Side-chain recognition between a nanobody and an EVE domain-containing protein

The target is an EVE domain-containing protein from Bacteroidota: MQYWLIKSDPETYGWKEMVRDGKTSWDGIRNYAARLHLRSMKKGDRCLFYQSVKQPEVVGVVEVVKTAYPDPTAKDGDWSAVDVKVVAALPRPVTLADIKAENSLKDMVLVNNTRLSTQPVTEFQFNYILDMSRR

The starting binder is a nanobody, numbered sequentially along its chain: EVQLVESGGGLVQAGGFLRLSCELRGSTSSYYPMAWFRQAPGKEREFVAGMKQSRYYAEFVKGRFTISRDNAKSTVYLQMSSLKPEDTAIYFCARGIYGRSSVKPKYYAYWGRGTQVTVSS

Co-folded model of the target and the binder:
């Protein structure tokens, strides 16, 4: 099982909408590094759901249910989408500030590349954030 | 390439019923969410109802309107009941930019010209 973090702007599609839908396509990704990561996802992989904007925070967990396929929203270029479903809300949101304050998480891609919308996380980092959400 | 054609609007008495239709023409796909928005004079365009796999509604219309889709006819419907004078507006059908659903007009790529609904007291 692999672990990831995906970012969404709640003005477009936040955790409230993700829970409303239960399952959705994850499309519109137009960054080559993010595309590489989408294409590496396997069915059953777990993703931290991160809302960007004024108070950036991890709010939930989703699971990959359909691996990368041609993104129908692409007018040109070779782009990919995946499908995800809700697993669970975090008991408490974990903010970017909380993450940056944790020395054990200093090597997260999120900390070192704040613009990458799809990124790998280690199993340790994933579980650490889940533990933070229970505190 | 994608055109949306609304129909079914008109004048109706308060408490009445209307069924709006939105025919999708051109390259049609069930991948994108579909929605109805409305705009009353002097107001901003506001979300009414939307669907993809599930259906969702603005709070003010919940329970009175039903959105549905007939993929064989490439048509989306808004069944309106218990209409009130404040429902008077131009109603627009729209297709989303993404496969994820939004209630914000700016995240819809294609719009119909609208159909007038007028509810008299």
């Amino acid at each position: 099982m692999q672990y990831w973090l995906i970012k969404s702007d709640p003005e477009t599609y936040g955790w409230k909408e993700m829970v409303r839908d239960g399952k959705t396509s994850w499309d519109g990704i137009r960054n080559y590094a993010a595309r590489l990561h989408l294409r590496s996802m396997k069915k059953g992989d777990r993703c931290l759901f991160y809302q960007s904007v004024k108070q950036p925070e991890v709010v939930g967990v989703v699971e990959v249910v359909k691996t990368a396929y041609p993104d129908p929203t692409a007018k040109d270029g070779d782009w990919s989408a995946v499908d995800v479903k809700v697993v669970a809300a975090l008991p408490r949101p974990v903010t970017l500030a909380d993450i940056k304050a944790e020395n054990s998480l200093k090597d997260m891609v999120l900390v070192n590349n704040t613009r990458l919308s799809t990124q790998p996380v280690t199993e340790f980092q994933f579980n650490y954030i889940l533990d933070m959400s229970r505190r | 390439e994608v055109q949306l054609v609304e129909s079914g609007g008109g004048l109706v008495q308060a408490g009445g019923f209307l069924r709006l239709s939105c025919e999708l023409r051109g390259s049609t796909s069930s991948y994108y969410p579909m929605a109805w928005f409305r705009q009353a004079p002097g107001k901003e365009r506001e979300f009414v109802a939307g669907m993809k796999q599930s259906r969702y509604y603005a709070e003010f219309v919940k329970g009175r309107f039903t959105i549905s889709r007939d993929n064989a006819k490439s048509t989306v419907y808004l069944q309106m009941s218990s209409l009130k004078p404040e429902d008077t507006a131009i109603y627009f059908c729209a297709r989303g930019i993404y496969g994820r659903s939004s209630v914000k007009p700016k995240y819809y790529a294609y719009w119909g010209r609208g159909t007038q609904v007028t509810v008299s007291s």

All structures and binding effects here are computed, not measured, and may be mistaken.

The first trial makes the replacement Y107->A in the binder's CDR3, where the tyrosine lies against target T12 and hydrogen-bonds to it. Introduced into this binder, Y107->A is predicted to be a large improvement for binding, and the variant becomes the parent sequence. Alanine still touches T12, without the hydrogen bond. Binder K104 trades its salt bridge to target E11 for packing there and a hydrogen bond to the P10 backbone. Removing the ring may let the loop settle more comfortably.

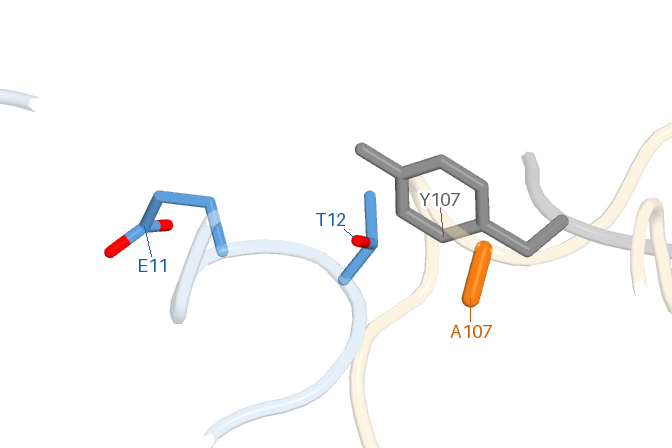
Y107->A beside target E11 and T12, with the old side chain gray, the new one orange and target residues blue. Each close-up shows one of several predicted models, with close polar atoms joined by dashes; some don't hold up in repeat predictions, and the text doesn't count them.

The second trial changes the same position, in contact with target T12, by A107->L. The prediction is a worse binder, so alanine stays. Leucine also reaches T12, but binder S102 loses its hydrogen bond to the T12 backbone and K104 its salt bridge to target E17. Bulk here seems to displace neighboring parts of the loop.

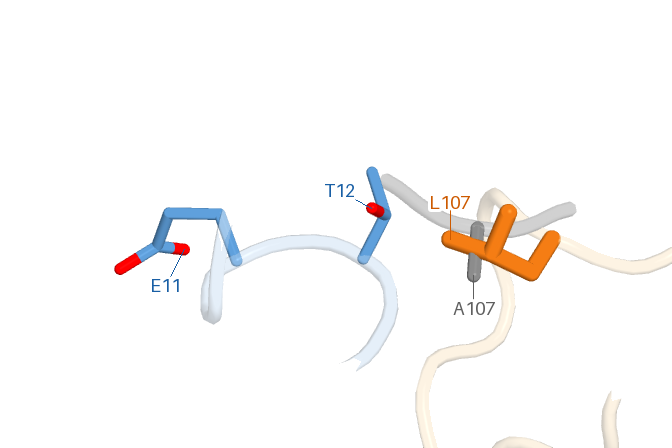
A107->L near target E11 and T12.

The third trial is G99->R, at a CDR3 glycine whose backbone hydrogen-bonds to target D27. The variant is thought to leave this binder much less able to bind the target and is set aside. No reliable bound arrangement emerges. Although arginine complements an aspartate in charge, such a close backbone approach may leave little room for a side chain.

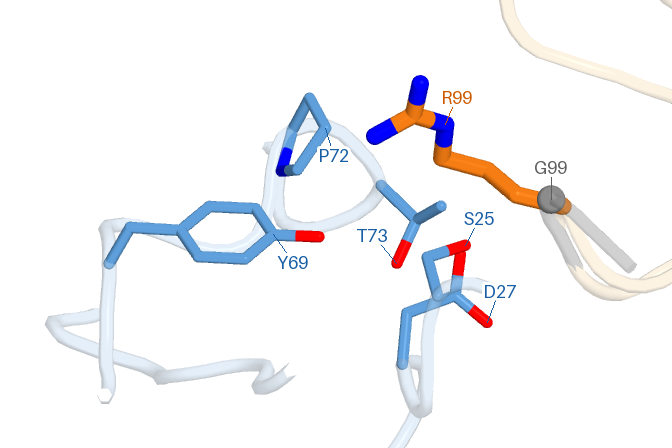
G99->R with target S25, D27, Y69, P72 and T73.

The fourth trial combines Y31->W in CDR1 with S101->K in CDR3. Y31 hydrogen-bonds to target S25 and D27 and rests on D27, P72 and T73, while the S101 backbone bonds to target R20. Together the replacements are a predicted improvement for binding, and both enter the parent sequence. Tryptophan covers S25, D27, Y69 and P72 and retains a hydrogen bond to D27. Lysine preserves the backbone bond and adds a salt bridge to target D21, and binder V103 now meets target E17. The broader ring and the new charge pair may each help, but their shares cannot be separated.

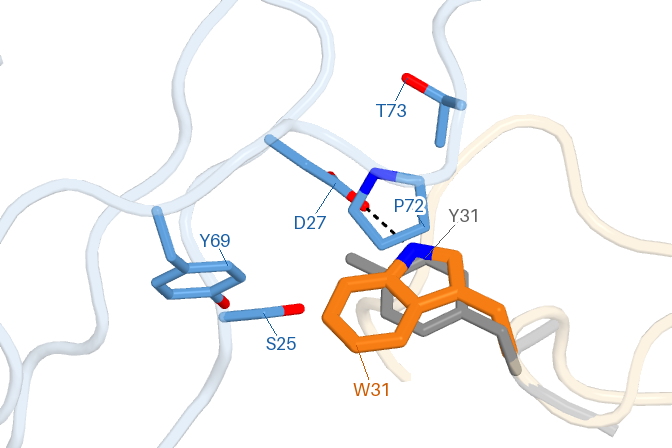
Y31->W with target S25, D27, Y69, P72 and T73.

The fifth trial pairs K101->M with A107->L, at the residues contacting target R20 and D21, and T12, respectively. The computed result is a far worse binder, and neither is kept. Methionine holds the backbone bond and leans on R20 but cannot form the D21 salt bridge. Leucine still touches T12, while binder V103 and K104 lose their contacts with target E17. Leucine was already unfavorable alone, so the lost charge is at most part of the explanation.

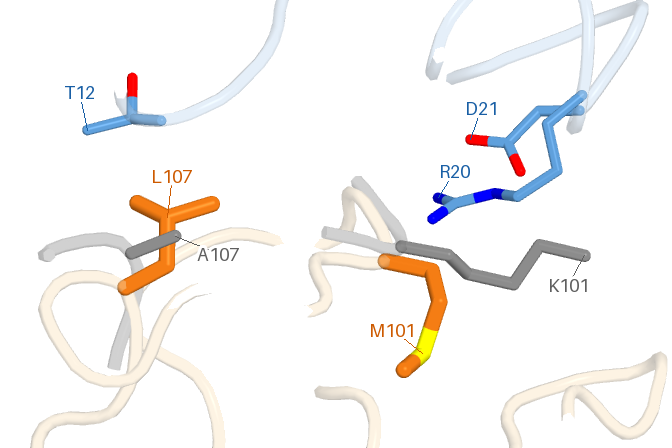
K101->M and A107->L with target T12, R20 and D21.

The sixth trial makes Y98->K and K101->H in CDR3. The Y98 ring lies over target D27 and G28, and K101 pairs with D21. The variant is thought to be much less able to bind, so the parent sequence stands. K98 only grazes D27, G28 and T73, while H101 packs and hydrogen-bonds with R20 in place of the D21 pairing. A flexible lysine probably covers this surface less well than a ring, and the shorter, mostly neutral histidine is a poor partner for a carboxylate.

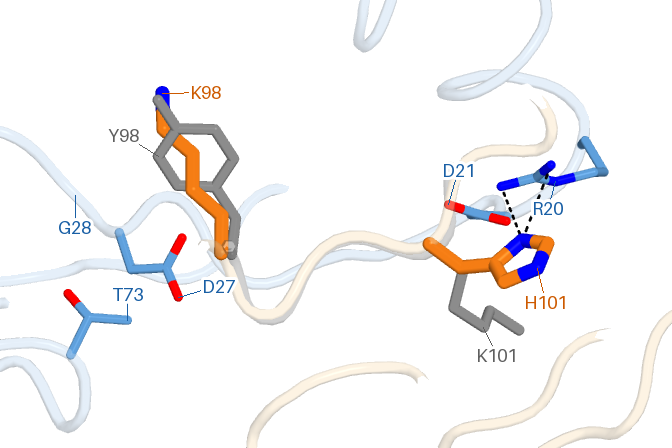
K101->H and Y98->K with target R20, D21, D27, G28 and T73.

The seventh trial joins Y32->S in CDR1 to R100->M in CDR3. Y32 rests on target T73. R100 lies against Y13, T24 and W26 and engages D27 through a salt bridge and a hydrogen bond to its backbone. In this binder the pair is a large predicted setback and is dropped. The complex cannot be modelled with confidence. Methionine has none of arginine's charge or side-chain hydrogen-bond donors, and serine little of tyrosine's surface, so either could be responsible.

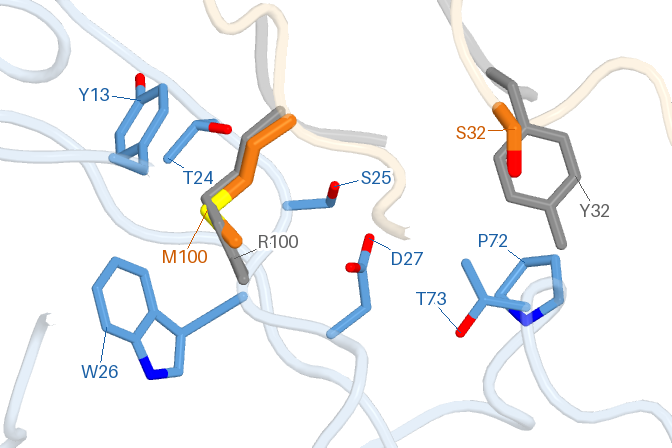
R100->M and Y32->S with target Y13, T24, S25, W26, D27, P72 and T73.

The eighth trial introduces W31->I and Y98->Q, at rings that both touch target D27, with W31 extending to S25, Y69 and P72, and Y98 to G28. The prediction is a much worse binder, and both rings are retained. No dependable pose is found. Isoleucine can supply neither tryptophan's breadth nor its hydrogen bond, and glutamine offers less flat surface than tyrosine, which together may leave this patch poorly covered.

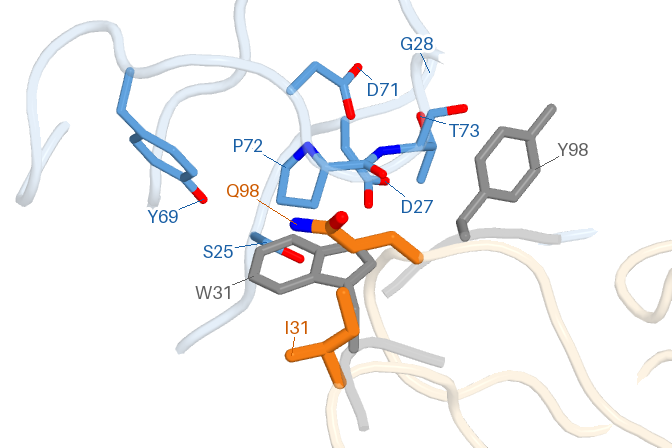
W31->I and Y98->Q, laid onto the parent's pose, with target S25, D27, G28, Y69, D71, P72 and T73.

The ninth trial combines Y32->N, at the contact with target T73, and Y56->I, at the CDR2 contact with target R20. This variant is expected to be far less able to bind and is not carried forward. Asparagine scarcely reaches T73, although isoleucine still meets R20. Binder W31 loses its packing on D27, K101 on D21, and V103 on E17. The smaller side chains may loosen the fit well beyond their own positions.

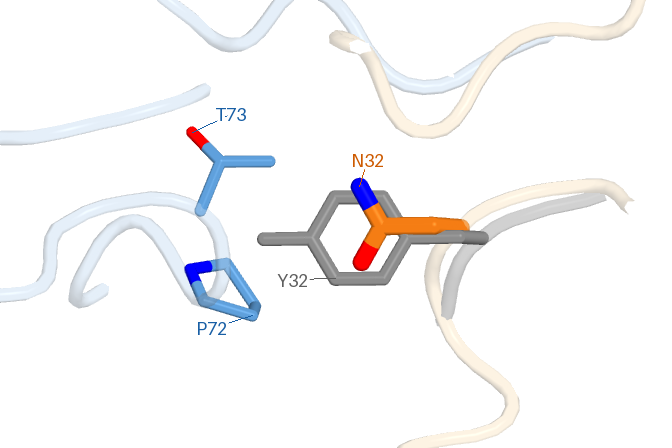
Y32->N near target P72 and T73.

The tenth trial makes Y56->P and G99->Y, changing the ring against target R20 and the glycine bonded to D27. The combination is computed to be a large setback for binding, leaving the parent sequence unchanged. It yields no trustworthy placement on the target. Tyrosine at 99 may crowd the backbone contact, as suspected for arginine, while proline removes a ring and constrains CDR2.

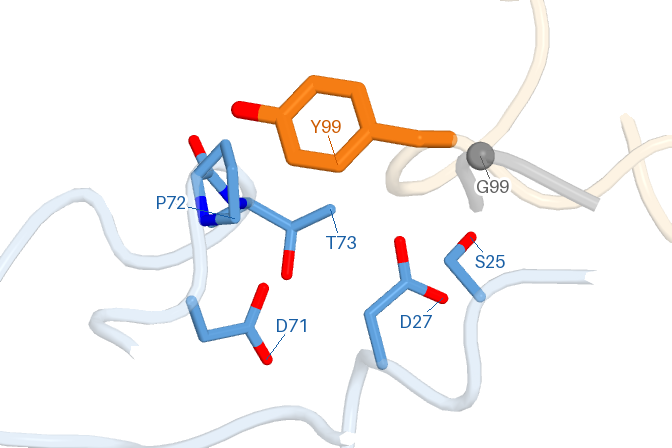
G99->Y, laid onto the parent's pose, with target S25, D27, D71, P72 and T73.

The eleventh trial pairs Y32->H with K101->N, at the residues touching target T73, and R20 and D21, respectively. The predicted outcome is a worse binder, and both are discarded. Histidine maintains the T73 contact and asparagine the backbone bond to R20, but the D21 salt bridge disappears, as does binder V103's contact with E17. This again suggests a role for a long, positive side chain at 101, though histidine may share the cost.

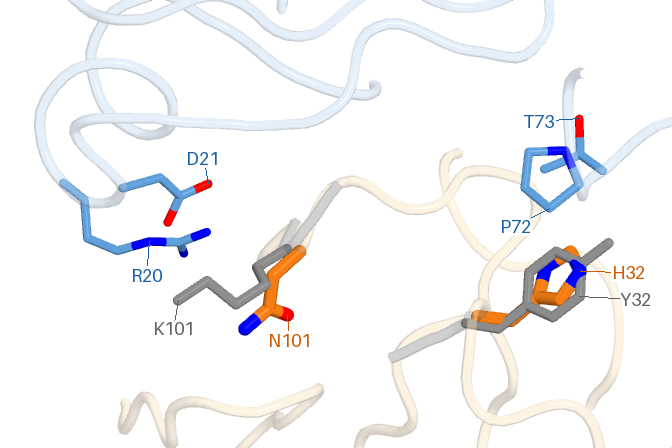
K101->N and Y32->H with target R20, D21, P72 and T73.

The twelfth trial makes Y32->L and G99->N, at the ring on target T73 and the glycine bonded to D27. The variant is thought to be much less able to bind and is passed over. Leucine still touches T73, and the N99 backbone bonds to both S25 and D27. Binder W31, however, loses its hold on those same target residues. A side chain at 99 may disturb the tryptophan's seating, although leucine could also contribute.

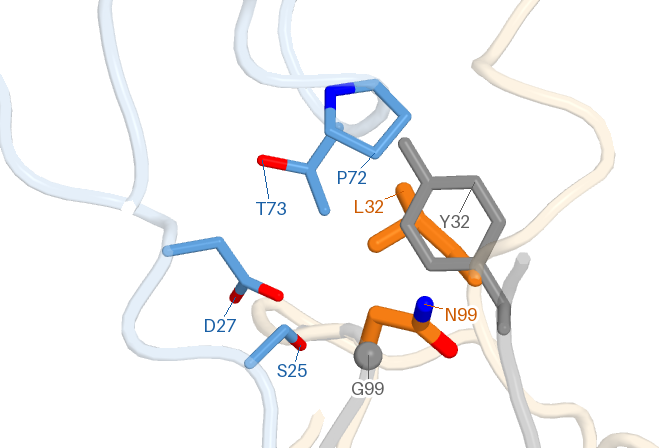
G99->N and Y32->L with target S25, D27, P72 and T73.

The thirteenth trial introduces S102->G and K104->Y in CDR3. S102 hydrogen-bonds to the target T12 backbone. K104 bonds to the P10 backbone, lies along E11 and T12, and forms a salt bridge with E17. Introduced together, they are a predicted improvement for binding and join the parent sequence. Glycine only brushes T12 and Y13, while tyrosine spans E11, T12 and E17 and hydrogen-bonds to E17. Binder K106 gains a salt bridge to target D9 and contact with T12. Glycine's flexibility may help seat the ring, but neither replacement is tested alone.

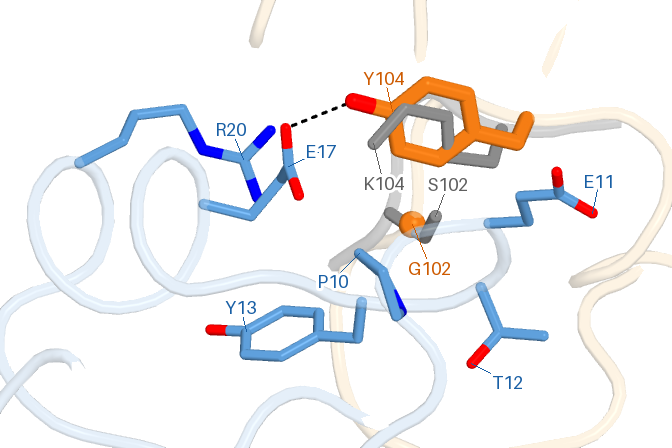
K104->Y and S102->G with target P10, E11, T12, Y13, E17 and R20.

The fourteenth trial combines Y56->P, at the contact with target R20, and Y110->F, at a CDR3 residue that only skims target K75. The calculation gives a far worse binder, and neither is adopted. No convincing complex results. Proline is the likelier cause, since phenylalanine removes only a peripheral hydroxyl, but the pairing cannot establish this.

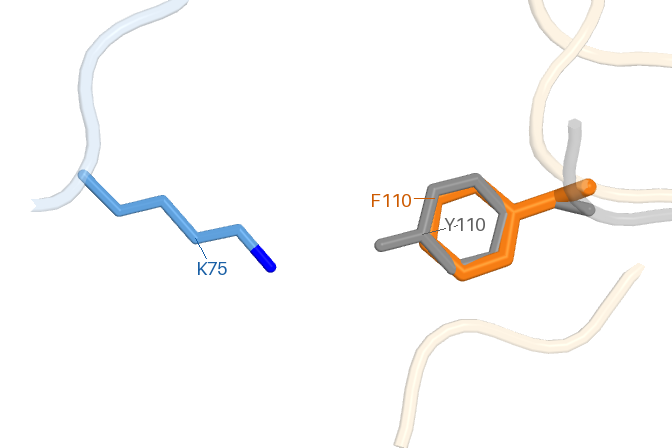
Y110->F, laid onto the parent's pose, near target K75.

The fifteenth trial makes I97->L and R100->Y in CDR3. I97 has only slight contact with target T73, whereas R100 lies against Y13 and W26 and pairs with D27. The variant is thought to be much less able to bind, so the parent sequence is retained. Its position on the target is unresolved. Tyrosine, like methionine, cannot supply the salt bridge, a more plausible cause than the conservative change at 97.

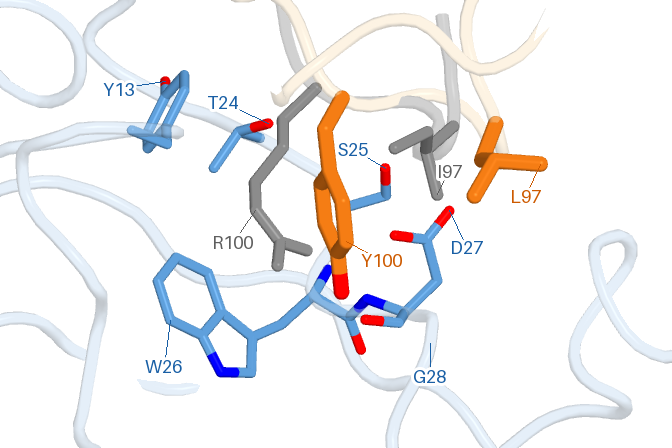
R100->Y and I97->L, laid onto the parent's pose, with target Y13, T24, S25, W26, D27 and G28.

The best design is that of the thirteenth trial, carrying Y31->W, S101->K, S102->G, K104->Y and Y107->A. It has a confidently modelled interface and is predicted to bind far better than the starting nanobody: EVQLVESGGGLVQAGGFLRLSCELRGSTSSWYPMAWFRQAPGKEREFVAGMKQSRYYAEFVKGRFTISRDNAKSTVYLQMSSLKPEDTAIYFCARGIYGRKGVYPKAYAYWGRGTQVTVSS

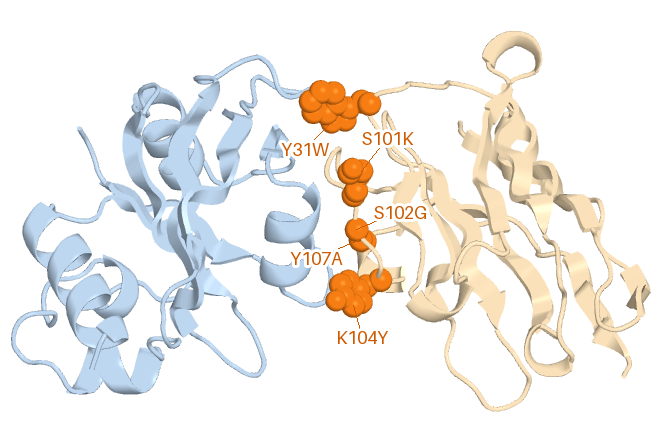
The final complex, with the target pale blue, the binder pale orange and side chains that differ from the start as orange spheres.

The predictions favor a binder that surrounds target D27 with broad rings at 31 and 98, glycine at 99, and an arginine at 100 that also lies against target Y13 and W26. They favor lysine at 101 for target D21, and tyrosines at 32 and 56 for T73 and R20. Along the target surface from D9 to E17, they favor glycine at 102 together with tyrosine at 104, a lysine at 106 facing D9 and E11, and a small residue at 107.

They disfavor a side chain at 99, bulk at 107, loss of positive charge at 100 or 101, proline at 56, and smaller substitutes for the contacting rings. Only the preferences at 99 and 107 rest on single replacements; the others are inferred from paired changes or modelled contacts.